A binder for this kinase from Spirochaetales has to cover a broad, largely hydrophobic patch of helices and adjoining strand while accommodating the polar and charged groups around its rim. The starting point was a helical minibinder of 67 residues, and each variant was built on, and compared with, the best design so far, called the parent. Nothing was measured experimentally; structures and binding effects alike are computational predictions.

Target sequence: MIVVLAGLPGAGKSFLAKSLIKRNPSYVCFDKDIVREAIFPGKLTDFTSAQDDLCIELILQAAKYLLEKDSELVVLLDGRPFSKRYQVEMVQDRAREMQTPCKFIECTCSEGTAITRLSKGKGVHLAKNRDHDLYKKIQSSWEPLAVPHLTLVTDGPDTIDDLVDKVSVYLHD

Starting binder: MSKELREYMEKALDSFVEAQLDYEWIRRIGGDLDDEELDELYREFFEEFREELAEDFFEKLEEYLNQ

Backbone model:
């Protein structure tokens, strides 16, 4: 099974992915940001959608290999917002070719929560302004998920264990 | 293909495979294996995974670089 984690930067996708893996021995996570650094280290990263699209294609190739070895794996795709329809459709097309289910989880939170989370990773106010500009850029061009999905509010009353339980119910449907 | 380009692409494949085969995942599938046995299992998976991915990885990366 392929599971896409969608959401704006700072929406809690990576924290959810780590928590899912801790609870579920059959879950693996492919992180587009880690893959981009592996292929395009340092100044070779240009932050274009072309680099990110390549990274997702290569991740899906790796996922195909793993799912051929163990079809019971749940492969989480993290590190990309999936803010555009074509990005969602690309994953759906590859999952169809692999003959594996493809499911979508959207992580959401308030802008204030997202910006606070992003600034903690950098530790400086100057980086905070760039993260806010990136957040707003993605938000302003956000194309809503037009496919069936689970929505999780990551800054609401639910604990991480509550969120993981909701994912488990959704993925067994 | 130049030697420098080939060396870059080989390193990129190695780094990409390492990013996908984290040691914690190997420990989960290895069960009761000791550290030496887990290291050998990791190397076996790394080489198998690398071999399986290499042709398509090089084709896609080279195509991207030639845009």
């Amino acid at each position: 099974m392929i599971v896409v984690l969608a959401g704006l930067p700072g929406a809690g996708k990576s924290f959810l992915a780590k928590s899912l893996i801790k609870r579920n021995p059959s879950y693996v996570c492919f992180d587009k940001d880690i893959v981009r650094e592996a292929i395009f280290p340092g100044k070779l990263t240009d932050f274009t959608s072309a680099q990110d699209d390549l990274c997702i294609e290569l991740i899906l190739q790796a996922a195909k290999y793993l799912l051929e070895k163990d079809s019971e794996l749940v492969v989480l795709l993290d590190g990309r917002p999936f803010s555009k329809r074509y990005q969602v459709e690309m994953v759906q097309d590859r999952a169809r070719e692999m003959q594996t289910p493809c499911k979508f989880i959207e992580c959401t939170c308030s802008e204030g929560t997202a910006i606070t989370r992003l600034s903690k990773g950098k530790g400086v106010h100057l980086a905070k302004n760039r993260d806010h500009d990136l957040y707003k850029k993605i938000q302003s061009s956000w194309e809503p998920l037009a496919v069936p999905h689970l929505t999780l509010v990551t800054d609401g009353p639910d604990t991480i264990d509550d969120l993981v339980d909701k994912v488990s119910v959704y993925l067994h449907d | 293909m130049s030697k420098e380009l080939r060396e870059y692409m080989e390193k990129a494949l190695d780094s990409f495979v390492e990013a996908q085969l984290d040691y914690e995942w190997i420990r989960r599938i290895g069960g009761d294996l000791d550290d030496e046995e887990l290291d050998e299992l990791y190397r076996e998976f790394f080489e198998e995974f690398r071999e399986e991915l290499a042709e398509d990885f090089f084709e896609k990366l080279e195509e991207y670089l030639n845009q």

The predicted consequence of A19P for complex formation was a loss. In helix 1 of the binder, A19 had grazed target I34, whereas proline made no lasting contact, and binder R28 lost its hydrogen bonds to the target backbone. Proline lacks an amide hydrogen and may have distorted the helix.

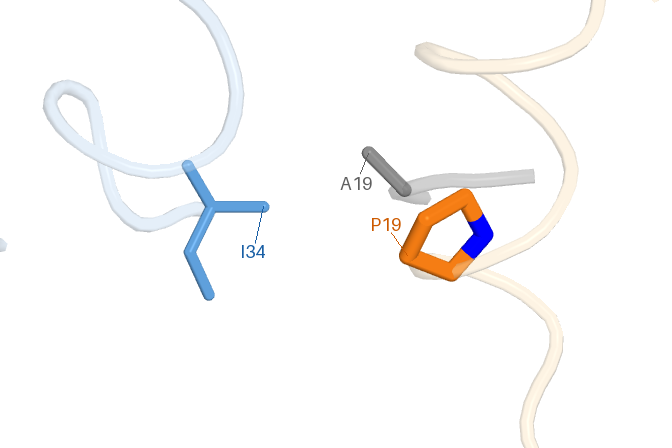
A19P beside target I34, with the old side chain in gray, the new one in orange and target residues in blue. Here and below, any dashes link polar atoms that lie close in one sampled model; some don't hold up in repeat predictions, and the text doesn't count them.

A12G+F49M was predicted to lower affinity. Position 12 in helix 1 still only brushed target A38 and I39, while methionine at 49 in helix 3 kept target A62 and Y65 but gave up L66. Contacts along helix 1 also shifted, and binder Y8 lost its hydrogen bond to the backbone of target I39.

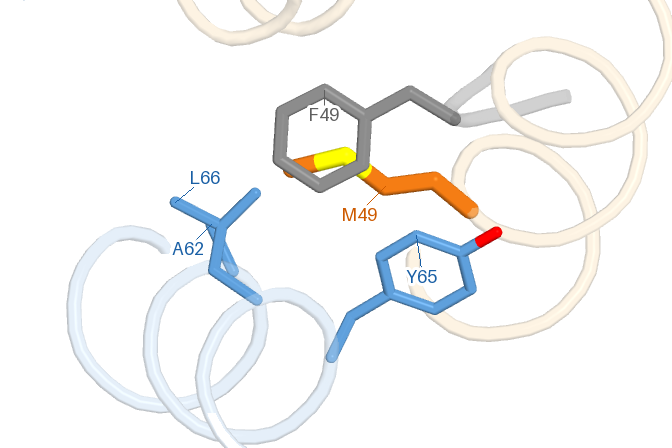
F49M, from A12G+F49M, with target A62, Y65 and L66.

F49M alone gave a binder computed to be tighter than the parent, and it was carried forward. Methionine again gave up target L66, but helix 1 kept its contacts and binder Q20 reached target A62. A flexible side chain may have let the surfaces settle together better. The comparison also pointed to A12G as the cause of the previous loss, perhaps because glycine destabilizes helices.

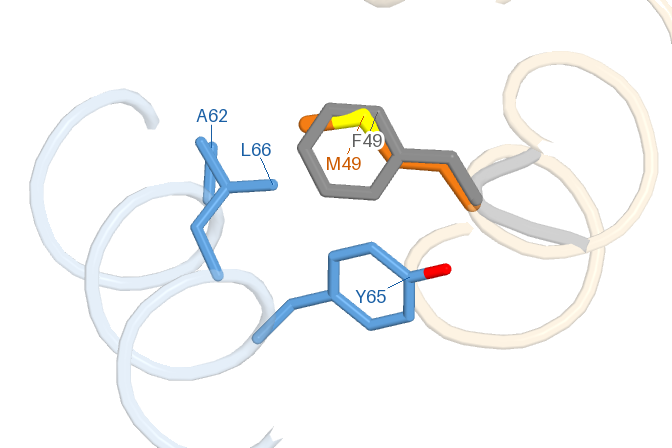
F49M on its own, with target A62, Y65 and L66.

With L53F+K60F in place, the modelled binder fell far short of the parent. In helix 3, F53 added target Y65 to its contacts with Q61 and A62, while F60 traded target E57 and L58 for L54. Binder F16, E52 and D56 all lost contacts, suggesting that the added bulk disturbed the fit, though neither ring could be blamed individually.

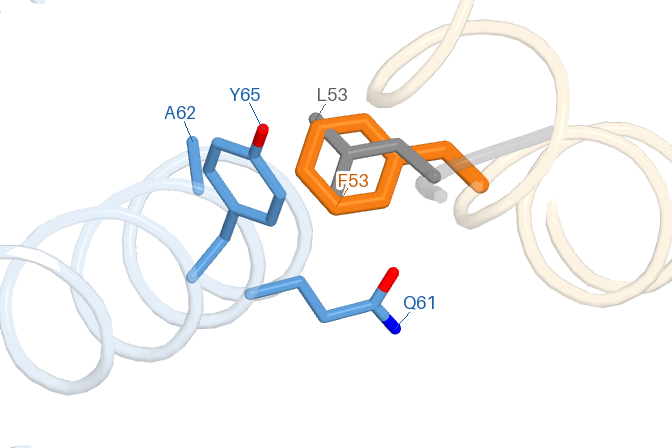
L53F with target Q61, A62 and Y65.

For E48K+L53R, the predicted result was a large loss. Binder E48, in helix 3, had formed a hydrogen bond with target Y65 and a salt bridge with target K69; lysine lost both and put like charges side by side. Arginine at 53 only skimmed target Q61, where leucine had rested against Q61 and A62. Either change could plausibly have done the damage.

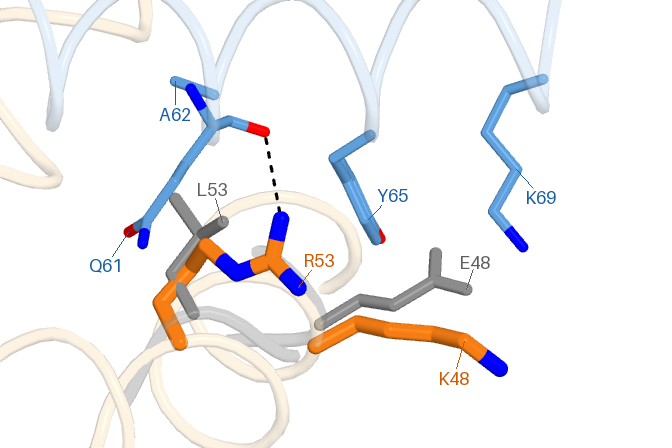
E48K+L53R with target Q61, A62, Y65 and K69.

R28K+E52M was predicted to preserve affinity, and the parent was retained. In helix 2, K28 exchanged arginine's hydrogen bond to the backbone of target Y27 for one to S26 and a salt bridge with D70. In helix 3, M52 lay against target Y65 as glutamate had, so both changes looked like even trades.

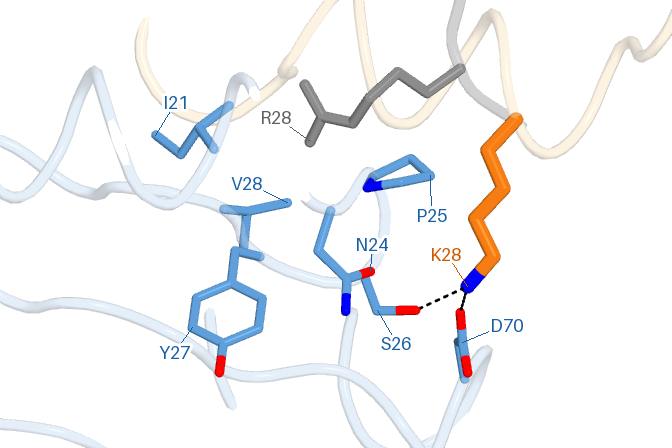
R28K with target P25, S26, Y27 and D70 among the surrounding residues.

A19V+F45Y was modelled as binding more tightly, and became the parent. Valine made a proper contact with target I34, which alanine had hardly reached, while position 45 in helix 3 stayed at the fringe of target Y65. Binder A12 also engaged target I39, and binder W25 formed a hydrogen bond with target D70. Better hydrophobic filling by valine was an attractive explanation, but this variant did not separate the changes.

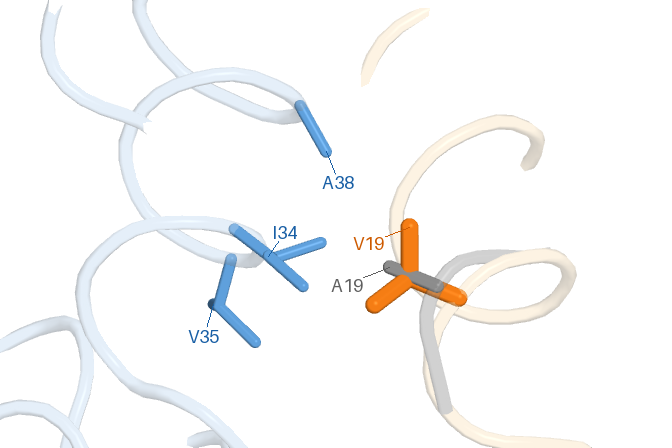
A19V with target I34, V35 and A38.

Carrying L33F+E52S, the binder was expected to underperform the parent by a wide margin. Loop position 33 had no persistent contact with the target before or after, while serine at 52 let go of target Y65. Helix 1 contacts also rearranged, costing binder Y8 its hydrogen bond to the target backbone.

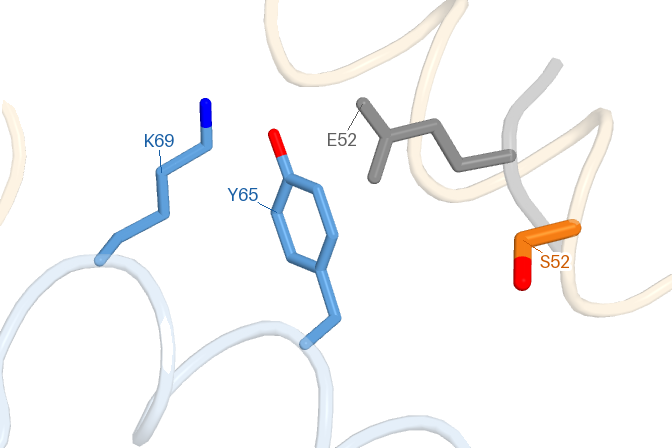
E52S, from L33F+E52S, with target Y65 and K69.

The computed effect of M49Q+Y64F on binding was a loss. The more polar glutamine at 49 kept target Y65 but left A62. Near the end of helix 3, phenylalanine at 64 still met target F40, A50, Q51 and L54, but lacked the hydroxyl for tyrosine's hydrogen bond to target D46. Each change thus removed something that may have mattered.

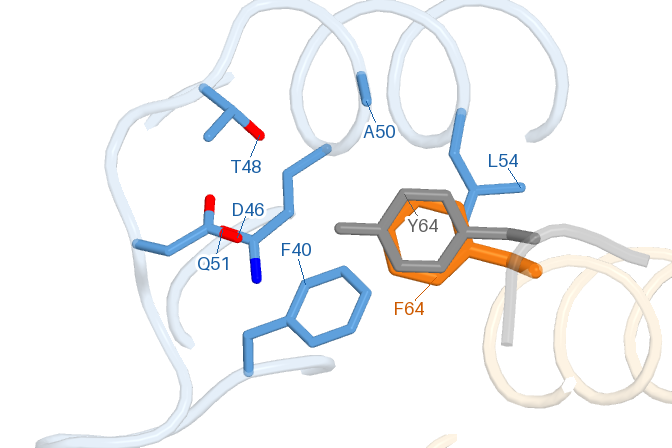
Y64F with target F40, D46, A50, Q51 and L54.

F16V+F57Y was predicted to lower affinity sharply. From helix 1, F16 had spanned target V35, I39, L58, I59 and A62, of which valine reached only I39. In helix 3, Y57 kept target L58 but lost I39. Hollowing out the hydrophobic center seemed the likeliest cause, although the new hydroxyl at 57 may have contributed.

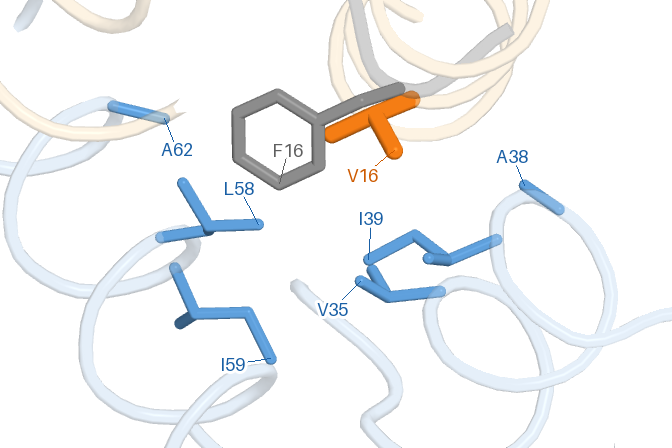
F16V with target V35, I39, L58, I59 and A62.

D56N+Y64M gave a binder computed to be far looser than the parent. In helix 3, asparagine at 56 still touched target Q61, and methionine at 64 kept the ring's packing partners but not the hydrogen bond to target D46. Binder Y8, S15 and F16 also lost contacts around target A38 and I39. The local differences looked modest for so large an effect.

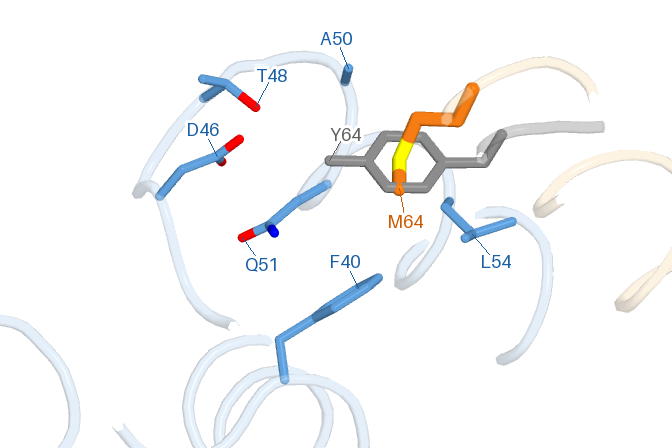
Y64M with target F40, D46, A50, Q51 and L54.

With V19A+E52R in place, the modelled binder underperformed the parent. Returning to alanine removed the contact with target I34, and binder A12 slipped off target I39. Arginine at 52 stayed against target Y65 and added a salt bridge to E68, yet the pair still lost ground, consistent with a useful role for V19.

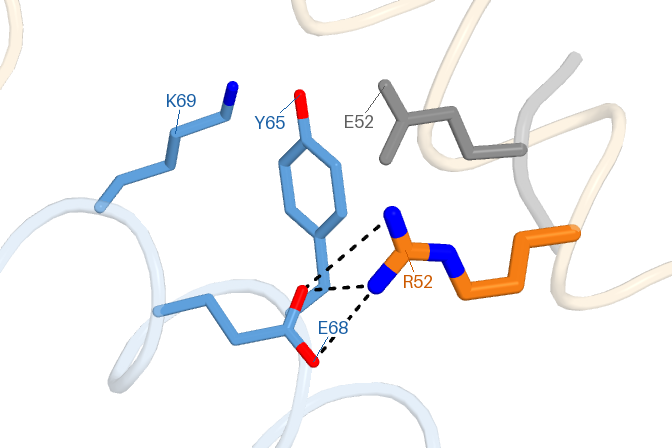
E52R with target Y65, E68 and K69.

For D56N alone, the predicted consequence was a large loss. The contact with target Q61 weakened, and binder Y8, S15 and F16 again lost contacts around target A38 and I39. This change could therefore account for the result of D56N+Y64M, though the contacts did not explain why so conservative a substitution reached so far.

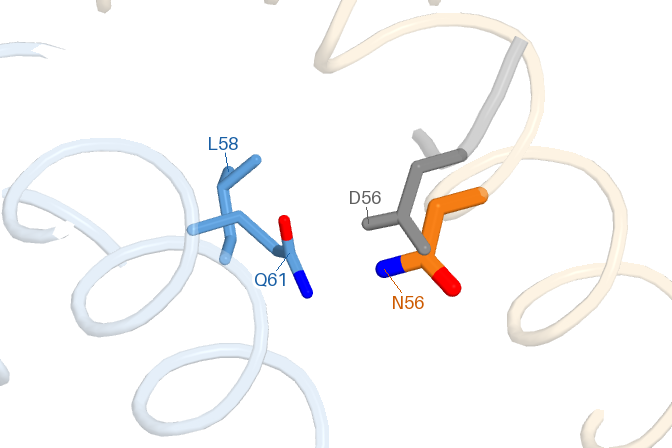
D56N with target L58 and Q61.

D22P was predicted to leave affinity about unchanged and was not adopted. In the loop after helix 1, proline kept aspartate's contact with target V28 and added L66. Binder Q20 gained target V35 while binder F16 lost target I59, so the differences may have cancelled.

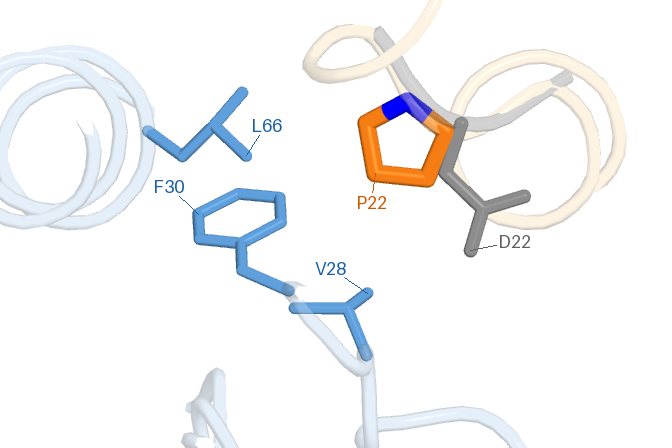
D22P with target V28, F30 and L66.

E52S alone was modelled as looser than the parent. Serine still touched target Y65 this time, but binder F16 lost target I59 and binder K60 lost target E57. A longer side chain may cover the tyrosine better. The drop was smaller than with L33F+E52S, suggesting that L33F had added a cost from outside the interface.

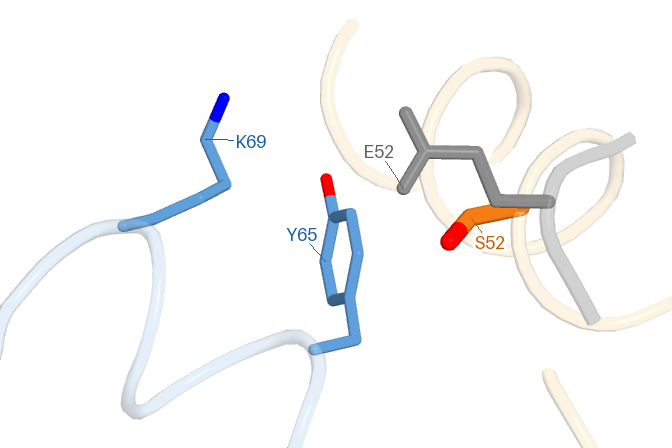
E52S on its own, with target Y65 and K69.

With D22P+E24S in place, the binder was predicted to outbind the parent, and both changes were kept. Proline now lay against target F30 and L66 as well as V28, and serine in helix 2 brushed target V28, where glutamate had made no stable contact. Binder R28 meanwhile released target P25. Since D22P alone had been neutral, E24S appeared to make the difference, either by itself or by helping the proline seat.

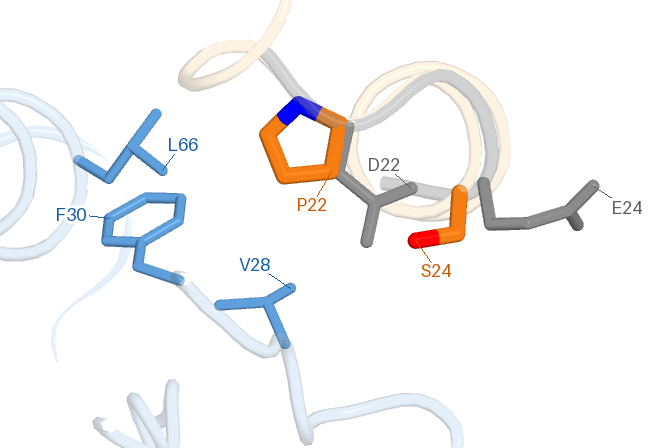
D22P+E24S with target V28, F30 and L66.

D56K made no appreciable difference to predicted complex formation, so the parent stood. Lysine kept the contact with target Q61, although binder K60 lost target E57. Tolerance of a reversed charge, albeit in a newer parent, argued against lost negative charge as the explanation for D56N.

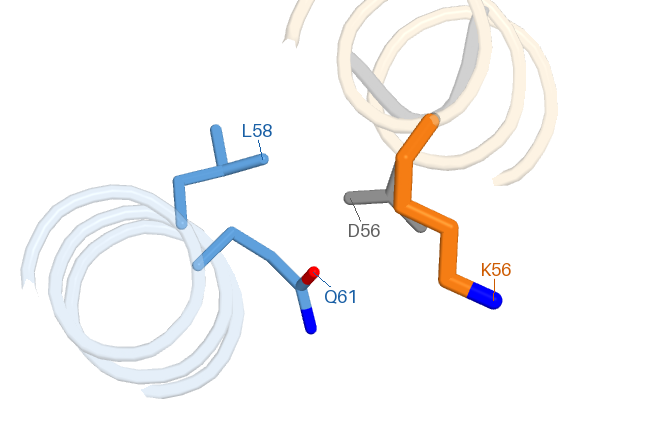
D56K with target L58 and Q61.

The best design was thus A19V+D22P+E24S+F45Y+F49M, predicted to bind far better than the starting binder and with a confidently modelled interface.

Final binder: MSKELREYMEKALDSFVEVQLPYSWIRRIGGDLDDEELDELYREYFEEMREELAEDFFEKLEEYLNQ

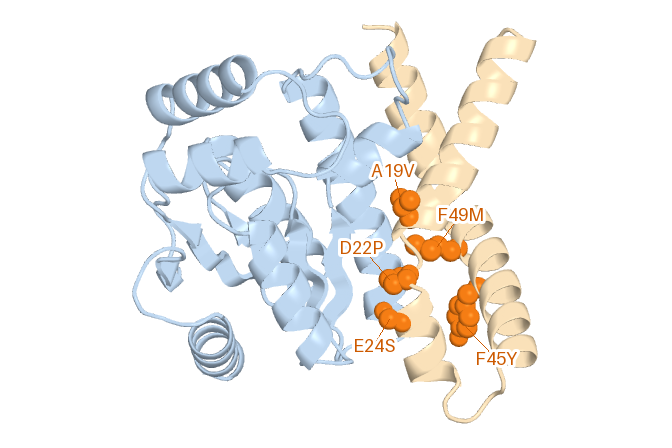
The whole final complex, with the target in pale blue, the binder in pale orange and the side chains that differ from the start as orange spheres.

For this target, the predictions favored a well-filled hydrophobic center: a large aromatic at binder 16 against target V35, I39, L58 and A62, supported by binder L53, F57 and L61. They preferred flexible, nonpolar methionine to phenylalanine at binder 49, alanine to glycine at 12, and apparently valine at 19, facing target I34. Binder P22 covered target V28, F30 and L66, but brought a gain only in the company of S24.

At the rim, the favored design kept an acid at binder 48 for target Y65 and K69, tyrosine at 64 for target F40 and D46, and binder W25 and R28 beside target D70. A long side chain seemed preferable at binder 52, and either aspartate or lysine served at 56. The predictions argued directly against G12, P19, S52 and N56 in the binder. With less certainty, because these changes came in pairs, they also discouraged shrinking F16, placing positive charge at 48 or 53, adding rings at 33, 53 or 60, making 49 polar, and removing the hydroxyl at 64.